Side-chain substitutions in a minibinder against a MORN repeat protein

The target was a MORN repeat protein from unclassified Eubacteriales, possibly one domain of a larger chain.

Target sequence: MLQYKELFYDNGKKKYLGEVNDKNKCHGKGKAFYYNSNVAYEGEYRESKFNGTGKMFYIDGKIAYQGEFFNNMKHGVGKLYTVNGTLIYEGEFLNDVKHGYGREYSKDTGEVIYQGKYENNKRDINIEIKYENNKRIAII

Its binding site spanned a series of strands and their connecting loops, where aromatic and other nonpolar side chains lay among lysines and asparagines. The starting binder was a 64-residue protein of three helices, which met this surface mainly through helix 3.

Starting binder sequence: MSEKLKEILEEKKEAFPKVDPKEFREMIEAAEEKGYDLDDIEDIKMILLLIFMALFPEEMEEEQ

This is the structural model for those sequences.
């Protein structure tokens, strides 16, 4: 069962507006905000992970990615943007890696620099939190 | 300290000021070891976004 929640930072600004499950994890549709009140993510969640369709935003509020997600990873069809709001890739992703058919644009000119199938692209870096010996560690 | 690192610290205050500064620096250093370029604004902005996204679920659970 999903409940709608509104959570706020200590400065009174929005922290999360959206649905949570019985474990109080983000689930369903929601918006997460940076401390400065700009939207950080808007879209679908499952067990506090991006899952479904959504939009990620840079800290200044410009869009970073719009498309499909699976377990926090870009997965399916999406659009990737530079920090200046310029579209740089549109196409398929498989677990954060450009995959399948896509189109890439020059961030300097906006012109198409590649269109076709993508192979052997590097996986984008993910940051994952784990505990070892009761200490929190970031895995990148 | 480079001017880019100063900018990173200022943006941290805008996005997640409550994160322990030592832990934050460790995450930044780990990203650099993995090939991110702290002199590249695209890399800096993406790193900060990813750090927020990794920590946000835990902040939700801790503030119940």
């Amino acid at each position: 069962m999903l409940q709608y929640k509104e959570l706020f930072y200590d400065n009174g600004k929005k922290k999360y507006l959206g649905e949570v499950n019985d474990k109080n994890k983000c689930h369903g549709k929601g918006k997460a905000f940076y401390y400065n009140s700009n939207v950080a993510y808007e879209g679908e969640y499952r067990e506090s992970k991006f899952n479904g369709t959504g939009k990620m935003f840079y800290i200044d509020g410009k869009i970073a990615y719009q498309g499909e997600f699976f377990n926090n990873m870009k997965h399916g069809v999406g659009k990737l943007y530079t920090v200046n709001g310029t579209l740089i890739y549109e196409g398929e992703f498989l677990n954060d890696v450009k995959h399948g058919y896509g189109r890439e644009y020059s961030k300097d000119t906006g012109e198409v620099i590649y269109q076709g199938k993508y192979e052997n692209n590097k996986r984008d870096i993910n940051i994952e939190i784990k505990y070892e010996n009761n200490k929190r560690i970031a895995i990148i | 300290m480079s001017e880019k690192l100063k900018e990173i610290l200022e943006e941290k205050k805008e996005a997640f000021p409550k994160v322990d500064p030592k832990e934050f620096r460790e995450m930044i250093e780990a990203a650099e070891e993995k090939g991110y370029d702290l002199d590249d604004i695209e890399d800096i902005k993406m790193i900060l976004l990813l750090i927020f996204m990794a920590l946000f679920p835990e902040e939700m659970e801790e503030e119940q």

Nothing was tested at the bench: all structures and changes in binding were computed. Each mutant was made from, and compared with, the best design up to that point, called the template.

1. With glycine in place of Pro17, predicted affinity fell sharply. The proline, in the loop after helix 1, had rested against target Tyr35. Glycine removes that ring and frees the backbone, but the mutant could not be placed reliably on the target, so its contacts offered no explanation. The starting design remained the template.

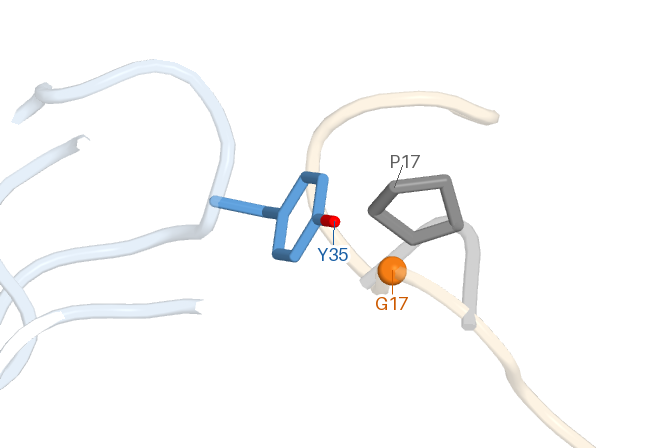
Glycine in place of Pro17 near target Tyr35, with the old side chain in gray, the new residue in orange and the target in blue. Each close-up shows one of several predicted models, with close polar atoms joined by dashes; the text goes by what most predictions agree on, which may be fewer bonds.

2. The next mutant carried phenylalanine in place of Ala31, aspartate in place of Glu42 and tryptophan in place of Phe56. Predicted affinity rose, and it became the template. In helix 3, Trp56 kept the old contacts with target Lys15, Tyr16 and Ala32, and its larger ring also reached Cys26 and Phe50. Binder Asp42 preserved a hydrogen bond to the backbone of target Val83, and both it and binder Asp40 formed new salt bridges with target Lys107. Phe31, in helix 2, made no lasting contact. Either the added aromatic surface or the charge pairing could have helped.

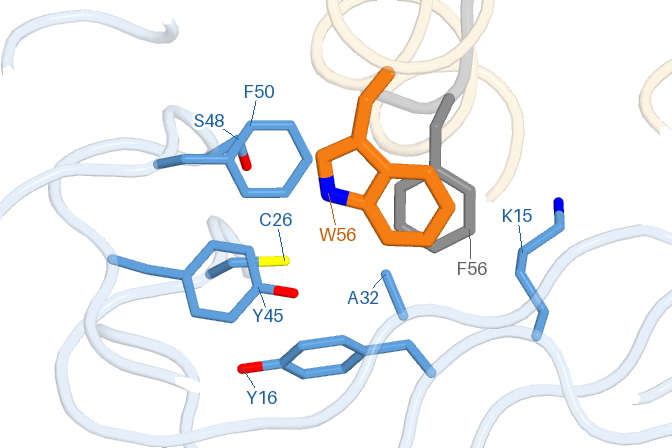
Tryptophan in place of Phe56, with target Lys15, Tyr16, Cys26, Ala32 and Phe50.

3. Methionine in place of Lys45, leucine in place of Met53 and serine in place of Pro57 together raised predicted affinity, and all three were carried forward. Along helix 3, Met45 lay against target Tyr58 and Val83 as the lysine had, but without a charge. Leu53 kept target Phe50 and Met56, gained Ala40 and left Phe69, while Ser57 formed a hydrogen bond with target Asn72. The binder also shifted, bringing its Lys12 and Phe16 against target Ile59. Better nonpolar packing and removal of a proline from a helix were both plausible causes, though neither was isolated.

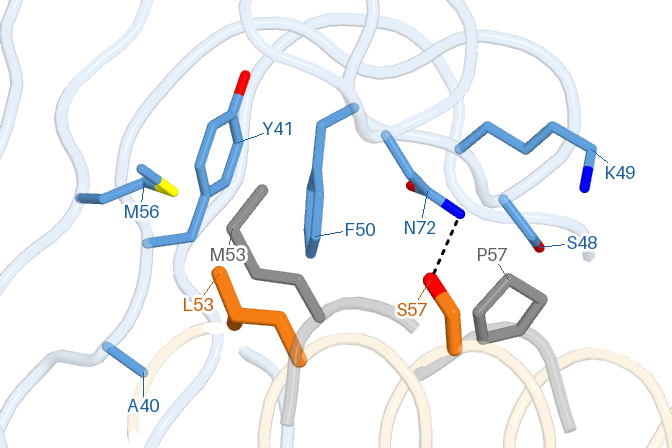
Leucine in place of Met53 and serine in place of Pro57, with target Ala40, Phe50, Met56 and Asn72.

4. Isoleucine in place of Trp56 caused a large fall in predicted affinity and was discarded. The tryptophan had touched target Lys15, Tyr16, Ala32, Tyr45 and Phe50 and made a hydrogen bond to the Lys15 backbone. Isoleucine reached only target Tyr9 and Lys15. A short, branched side chain with no hydrogen-bond donor apparently could not stand in for the broad indole ring.

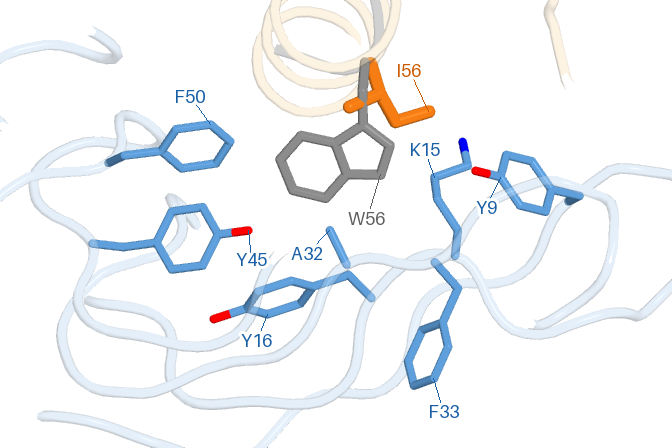
Isoleucine in place of Trp56, with target Tyr9, Lys15, Tyr16, Tyr45 and Phe50.

5. Glutamine in place of Tyr36 was combined with valine in place of Met45 and tyrosine in place of Glu61. Predicted affinity dropped steeply, and the template stood. Before the change, loop residue Tyr36 had only grazed target Asp96, Met45 had lain against target Tyr58 and Val83, and Glu61 had paired with target Lys49. Losing that charge, or putting a β-branched valine in helix 3, might have been costly, but no dependable bound structure emerged to show the cause.

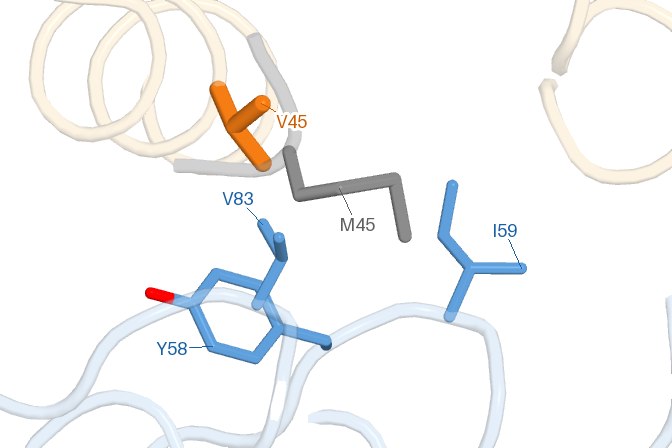
Valine in place of Met45, with target Tyr58, Ile59 and Val83.

6. When tryptophan was put in place of Pro17, predicted affinity fell, so proline stayed. The new ring still met target Tyr35, but binder Ala15 lost its backbone hydrogen bond to that residue, and binder Phe16 left target Ile59. The bulky side chain seemed to keep its own contact at the expense of its neighbours.

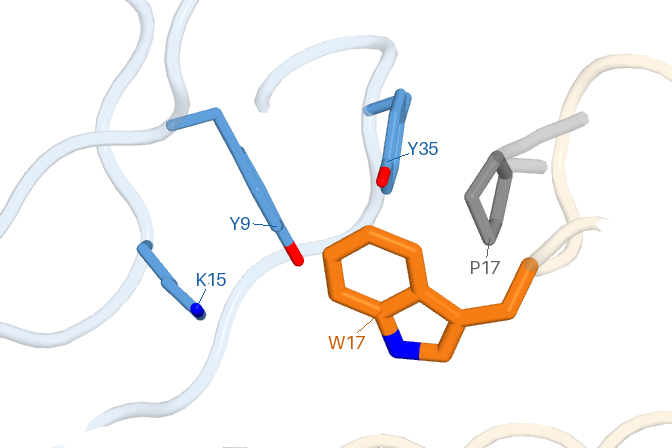
Tryptophan in place of Pro17, with target Tyr9, Lys15 and Tyr35.

7. Asparagine in place of Lys12 raised predicted affinity and gave a new template. Both residues, in helix 1, lay against target Ile59, so the contacts did not explain the gain. The substitution shortened the side chain and removed a positive charge, either of which might have mattered.

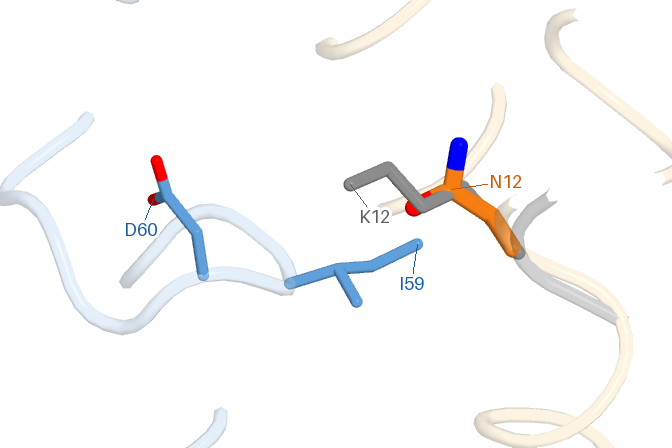
Asparagine in place of Lys12, with target Ile59 and Asp60.

8. Leucine in place of Asn12, tyrosine in place of Leu49 and aspartate in place of Phe52 lowered predicted affinity greatly, and none was kept. Phe52, in helix 3, had contacted target Phe33, Tyr34, Tyr35 and Ala40, of which aspartate retained only Tyr34. Tyr49 spread onto target Tyr34 and Phe50, Leu12 lost target Ile59, and the binder shifted, breaking the backbone hydrogen bond at its Ala15. A carboxylate is costly to bury among aromatic rings, which made Asp52 a likely contributor, although the other substitutions could have shared the blame.

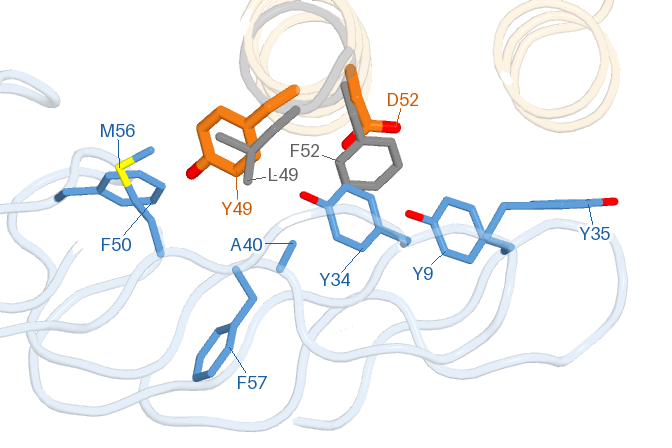
Tyrosine in place of Leu49 and aspartate in place of Phe52, with target Tyr34, Tyr35, Ala40, Phe50 and Met56.

9. Another mutant had valine in place of Trp56, tyrosine in place of Ser57 and glutamine in place of Glu63. Its predicted affinity fell far below the template's, and it was set aside. Valine lost all the tryptophan's contacts and merely brushed target Tyr9, while neutral Gln63 gave up the salt bridge to target Lys15. Tyr57 settled against target Ser48 and Lys49. The result agreed with mutant 4 in suggesting that binder position 56 needed a large ring.

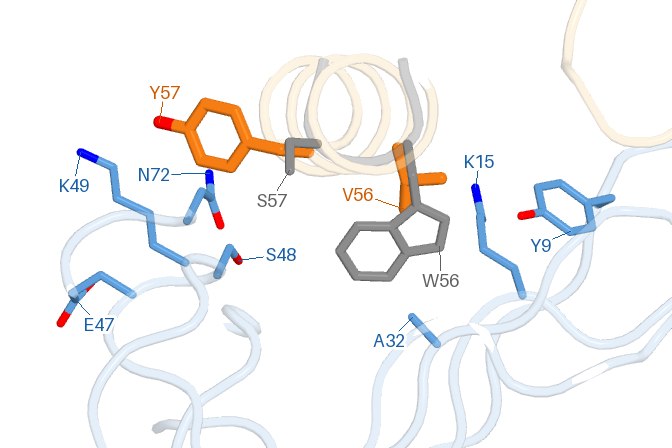
Valine in place of Trp56 and tyrosine in place of Ser57, with target Tyr9, Lys15, Ser48 and Lys49.

10. Tryptophan in place of Pro17 was tried again, now in the template containing Asn12. Predicted affinity fell sharply, and proline was retained. The indole touched target Tyr9 as well as Tyr35, but binder Phe52 lost its contact with Tyr35. As in mutant 6, bulk here appeared to disturb nearby packing, though one lost contact hardly accounted for so large a fall.

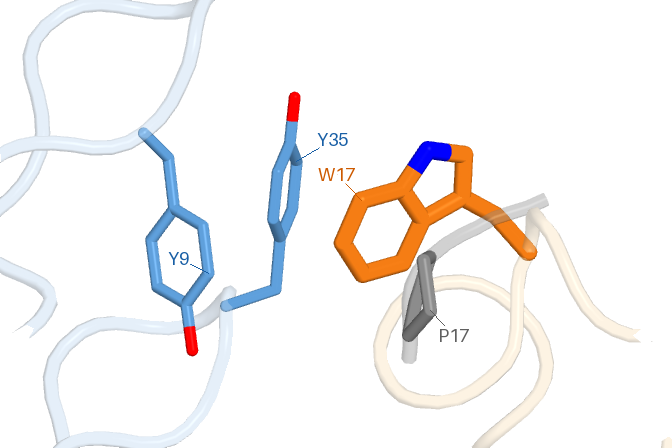
Tryptophan in place of Pro17, with target Tyr9 and Tyr35.

11. With alanine in place of Asp40, methionine in place of Asp42 and tyrosine in place of Phe52, predicted affinity fell steeply, and the mutant was dropped. No trustworthy complex was obtained. The substitutions removed both carboxylates that had paired with target Lys107 and added a hydroxyl to the ring that had lain against target Phe33, Tyr34, Tyr35 and Ala40. Either change could have been harmful, and their effects could not be separated.

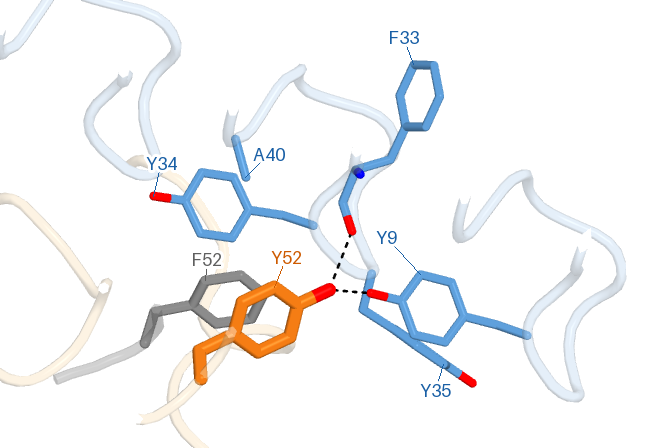
Tyrosine in place of Phe52, with target Phe33, Tyr34, Tyr35 and Ala40.

12. Glycine in place of Pro17, repeated in the current template, left predicted affinity about the same and was not adopted. Contact with target Tyr35 became marginal, and binder Phe16 parted from target Ile59. The contrast with mutant 1 showed that a substitution's effect could depend on its background. Perhaps the changes accumulated since then had made the proline dispensable.

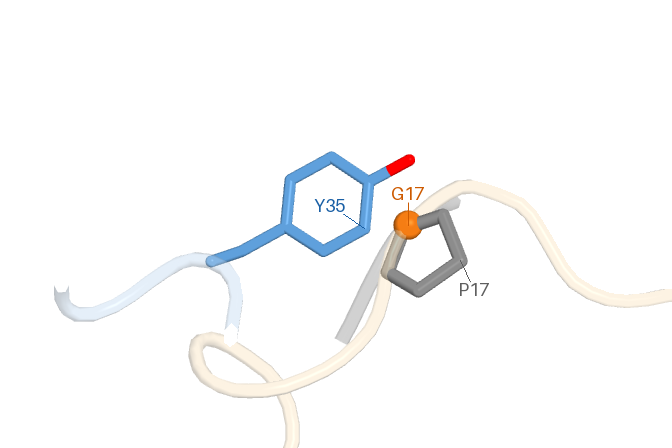
Glycine in place of Pro17, with target Tyr35.

13. Isoleucine in place of Met45 lowered predicted affinity, so methionine stayed. Isoleucine kept target Tyr58 and Val83 but did not reach Ile59. Farther along helix 3, Leu48, Leu49 and Phe52 each lost a contact, although binder Lys34 and Tyr36 gained hydrogen bonds. A flexible, unbranched chain probably seated the helix better than a β-branched one, a reading also consistent with the valine in mutant 5.

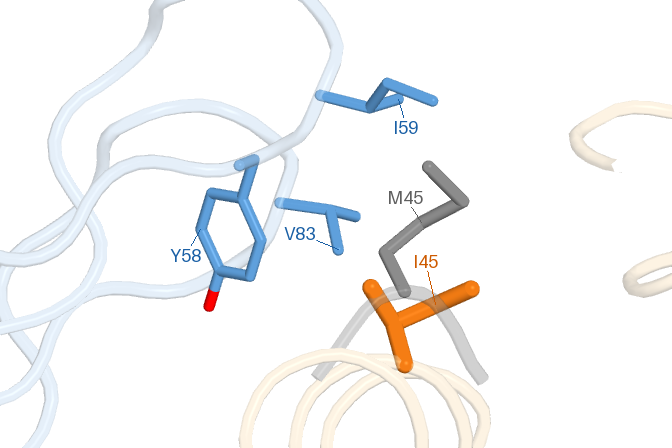
Isoleucine in place of Met45, with target Tyr58, Ile59 and Val83.

14. With alanine in place of Leu49, predicted affinity rose, and the mutant became the template. Leucine had pressed against target Met56 and Phe57, which alanine scarcely reached. The gains appeared elsewhere: binder Phe31 met target Asp96, binder Lys34 formed a hydrogen bond to the backbone of target Asn95, and binder Tyr36 formed one with target Lys74. A small, helix-favoring residue may have let the binder settle more comfortably. The same hydrogen bonds had appeared in mutant 13, however, so they alone did not guarantee a gain.

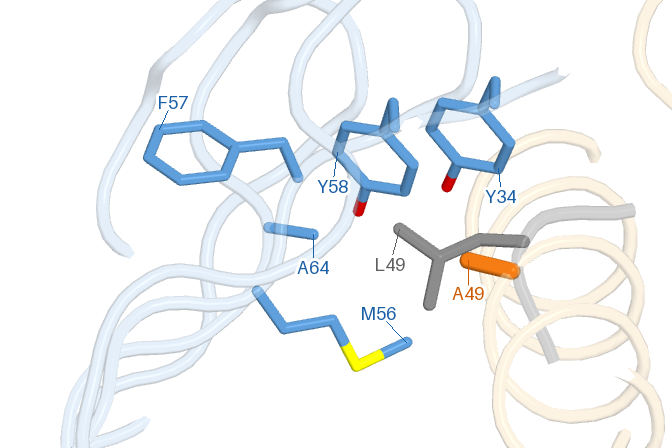
Alanine in place of Leu49, with target Tyr34, Met56 and Phe57.

15. Leucine in place of Met46 made no appreciable difference to predicted affinity, and the template was kept. From helix 3, methionine had touched target Met56, Tyr58, Ala64 and Leu80, whereas leucine touched only Leu80. The methionine's wider reach apparently added little.

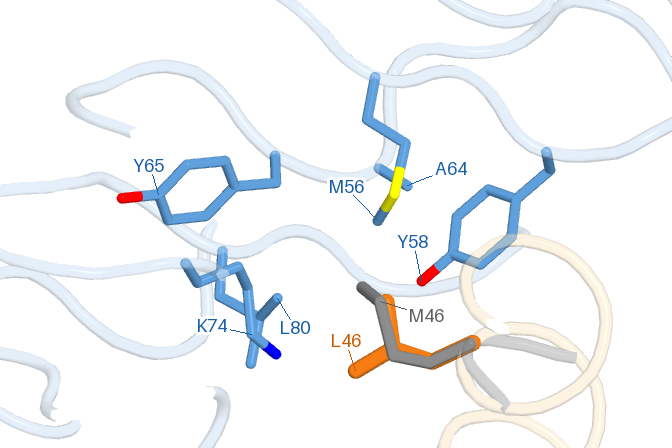
Leucine in place of Met46, with target Met56, Tyr58, Ala64 and Leu80.

16. Glycine in place of Pro17 was next made in the template containing Ala49. Predicted affinity held steady, and the substitution was not carried forward. Only the contact with target Tyr35 faded, suggesting that this template also depended little on the proline ring.

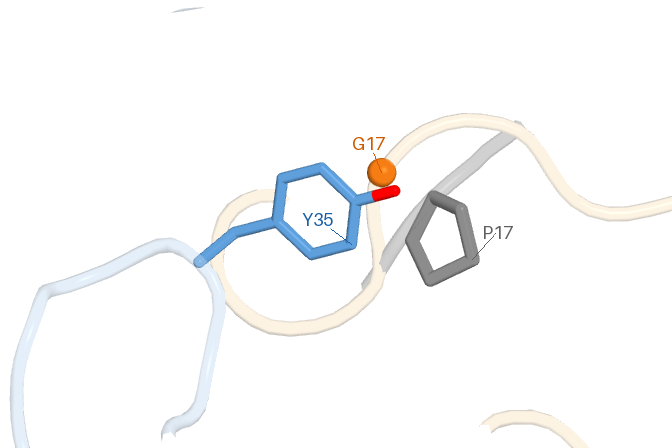
Glycine in place of Pro17, beside target Tyr35.

17. Leucine in place of Phe16, glycine in place of Pro17 and lysine in place of Glu62 left predicted affinity essentially unchanged, and the template stood. Leu16 took over the contact with target Ile59, and Gly17 only skimmed target Tyr35. In helix 3, Glu62 had lacked a steady partner, and Lys62 just grazed target Lys25. Binder Ala15 exchanged target Tyr34 and Ile59 for Asn36, so the region seemed able to adjust to smaller loop residues.

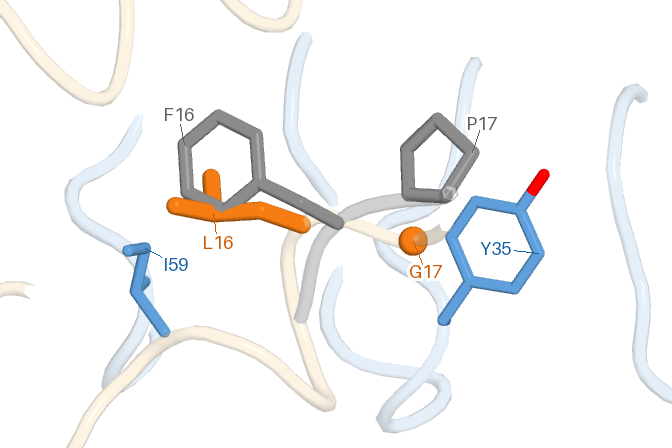
Leucine in place of Phe16 and glycine in place of Pro17, with target Tyr35 and Ile59.

The best design overall was mutant 14, which differed from the start by Asn12, Phe31, Asp42, Met45, Ala49, Leu53, Trp56 and Ser57. Its predicted affinity was far higher than that of the starting binder, and its interface was modelled with confidence.

Final binder sequence: MSEKLKEILEENKEAFPKVDPKEFREMIEAFEEKGYDLDDIDDIMMILALIFLALWSEEMEEEQ

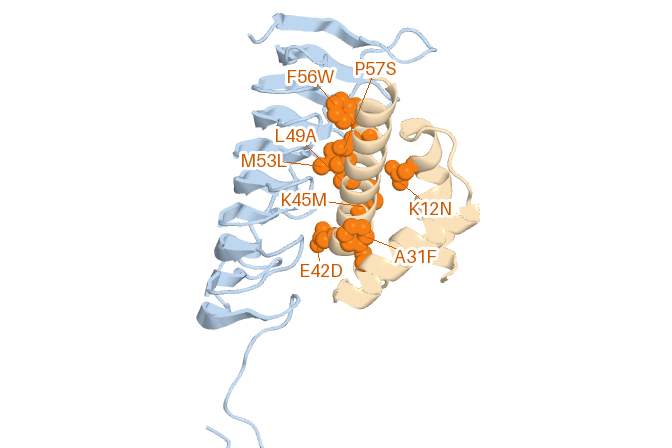
The final complex, with the target in pale blue, the binder in pale orange and the side chains that differ from the start as orange spheres.

Taken together, the predictions favored a binder that presented a largely nonpolar face of helix 3 to this target. The clearest preference was for a large aromatic residue at binder position 56, where tryptophan lay among target Lys15, Tyr16, Ala32, Tyr45 and Phe50. Unbranched methionine was preferred to isoleucine at position 45, and small alanine to leucine at 49, while 46 accepted methionine or leucine. Binder Phe52 and Leu53 completed this face, although neither was varied alone.

Around that core, the favored design paired Asp40 and Asp42 with target Lys107, Glu59 and Glu63 with target Lys15, and Glu61 with target Lys49, and Ser57 formed a hydrogen bond with target Asn72. The separate worth of these polar contacts was not established. In helix 1, asparagine was preferred to lysine at position 12, and Ala15 made a backbone hydrogen bond with target Tyr35. The predictions argued against smaller aliphatic residues at binder position 56, β-branching at 45 and tryptophan at 17, where glycine was tolerated only in the later templates. Less directly, they also argued against a polar group at position 52 and against removing the acids that faced the target's lysines.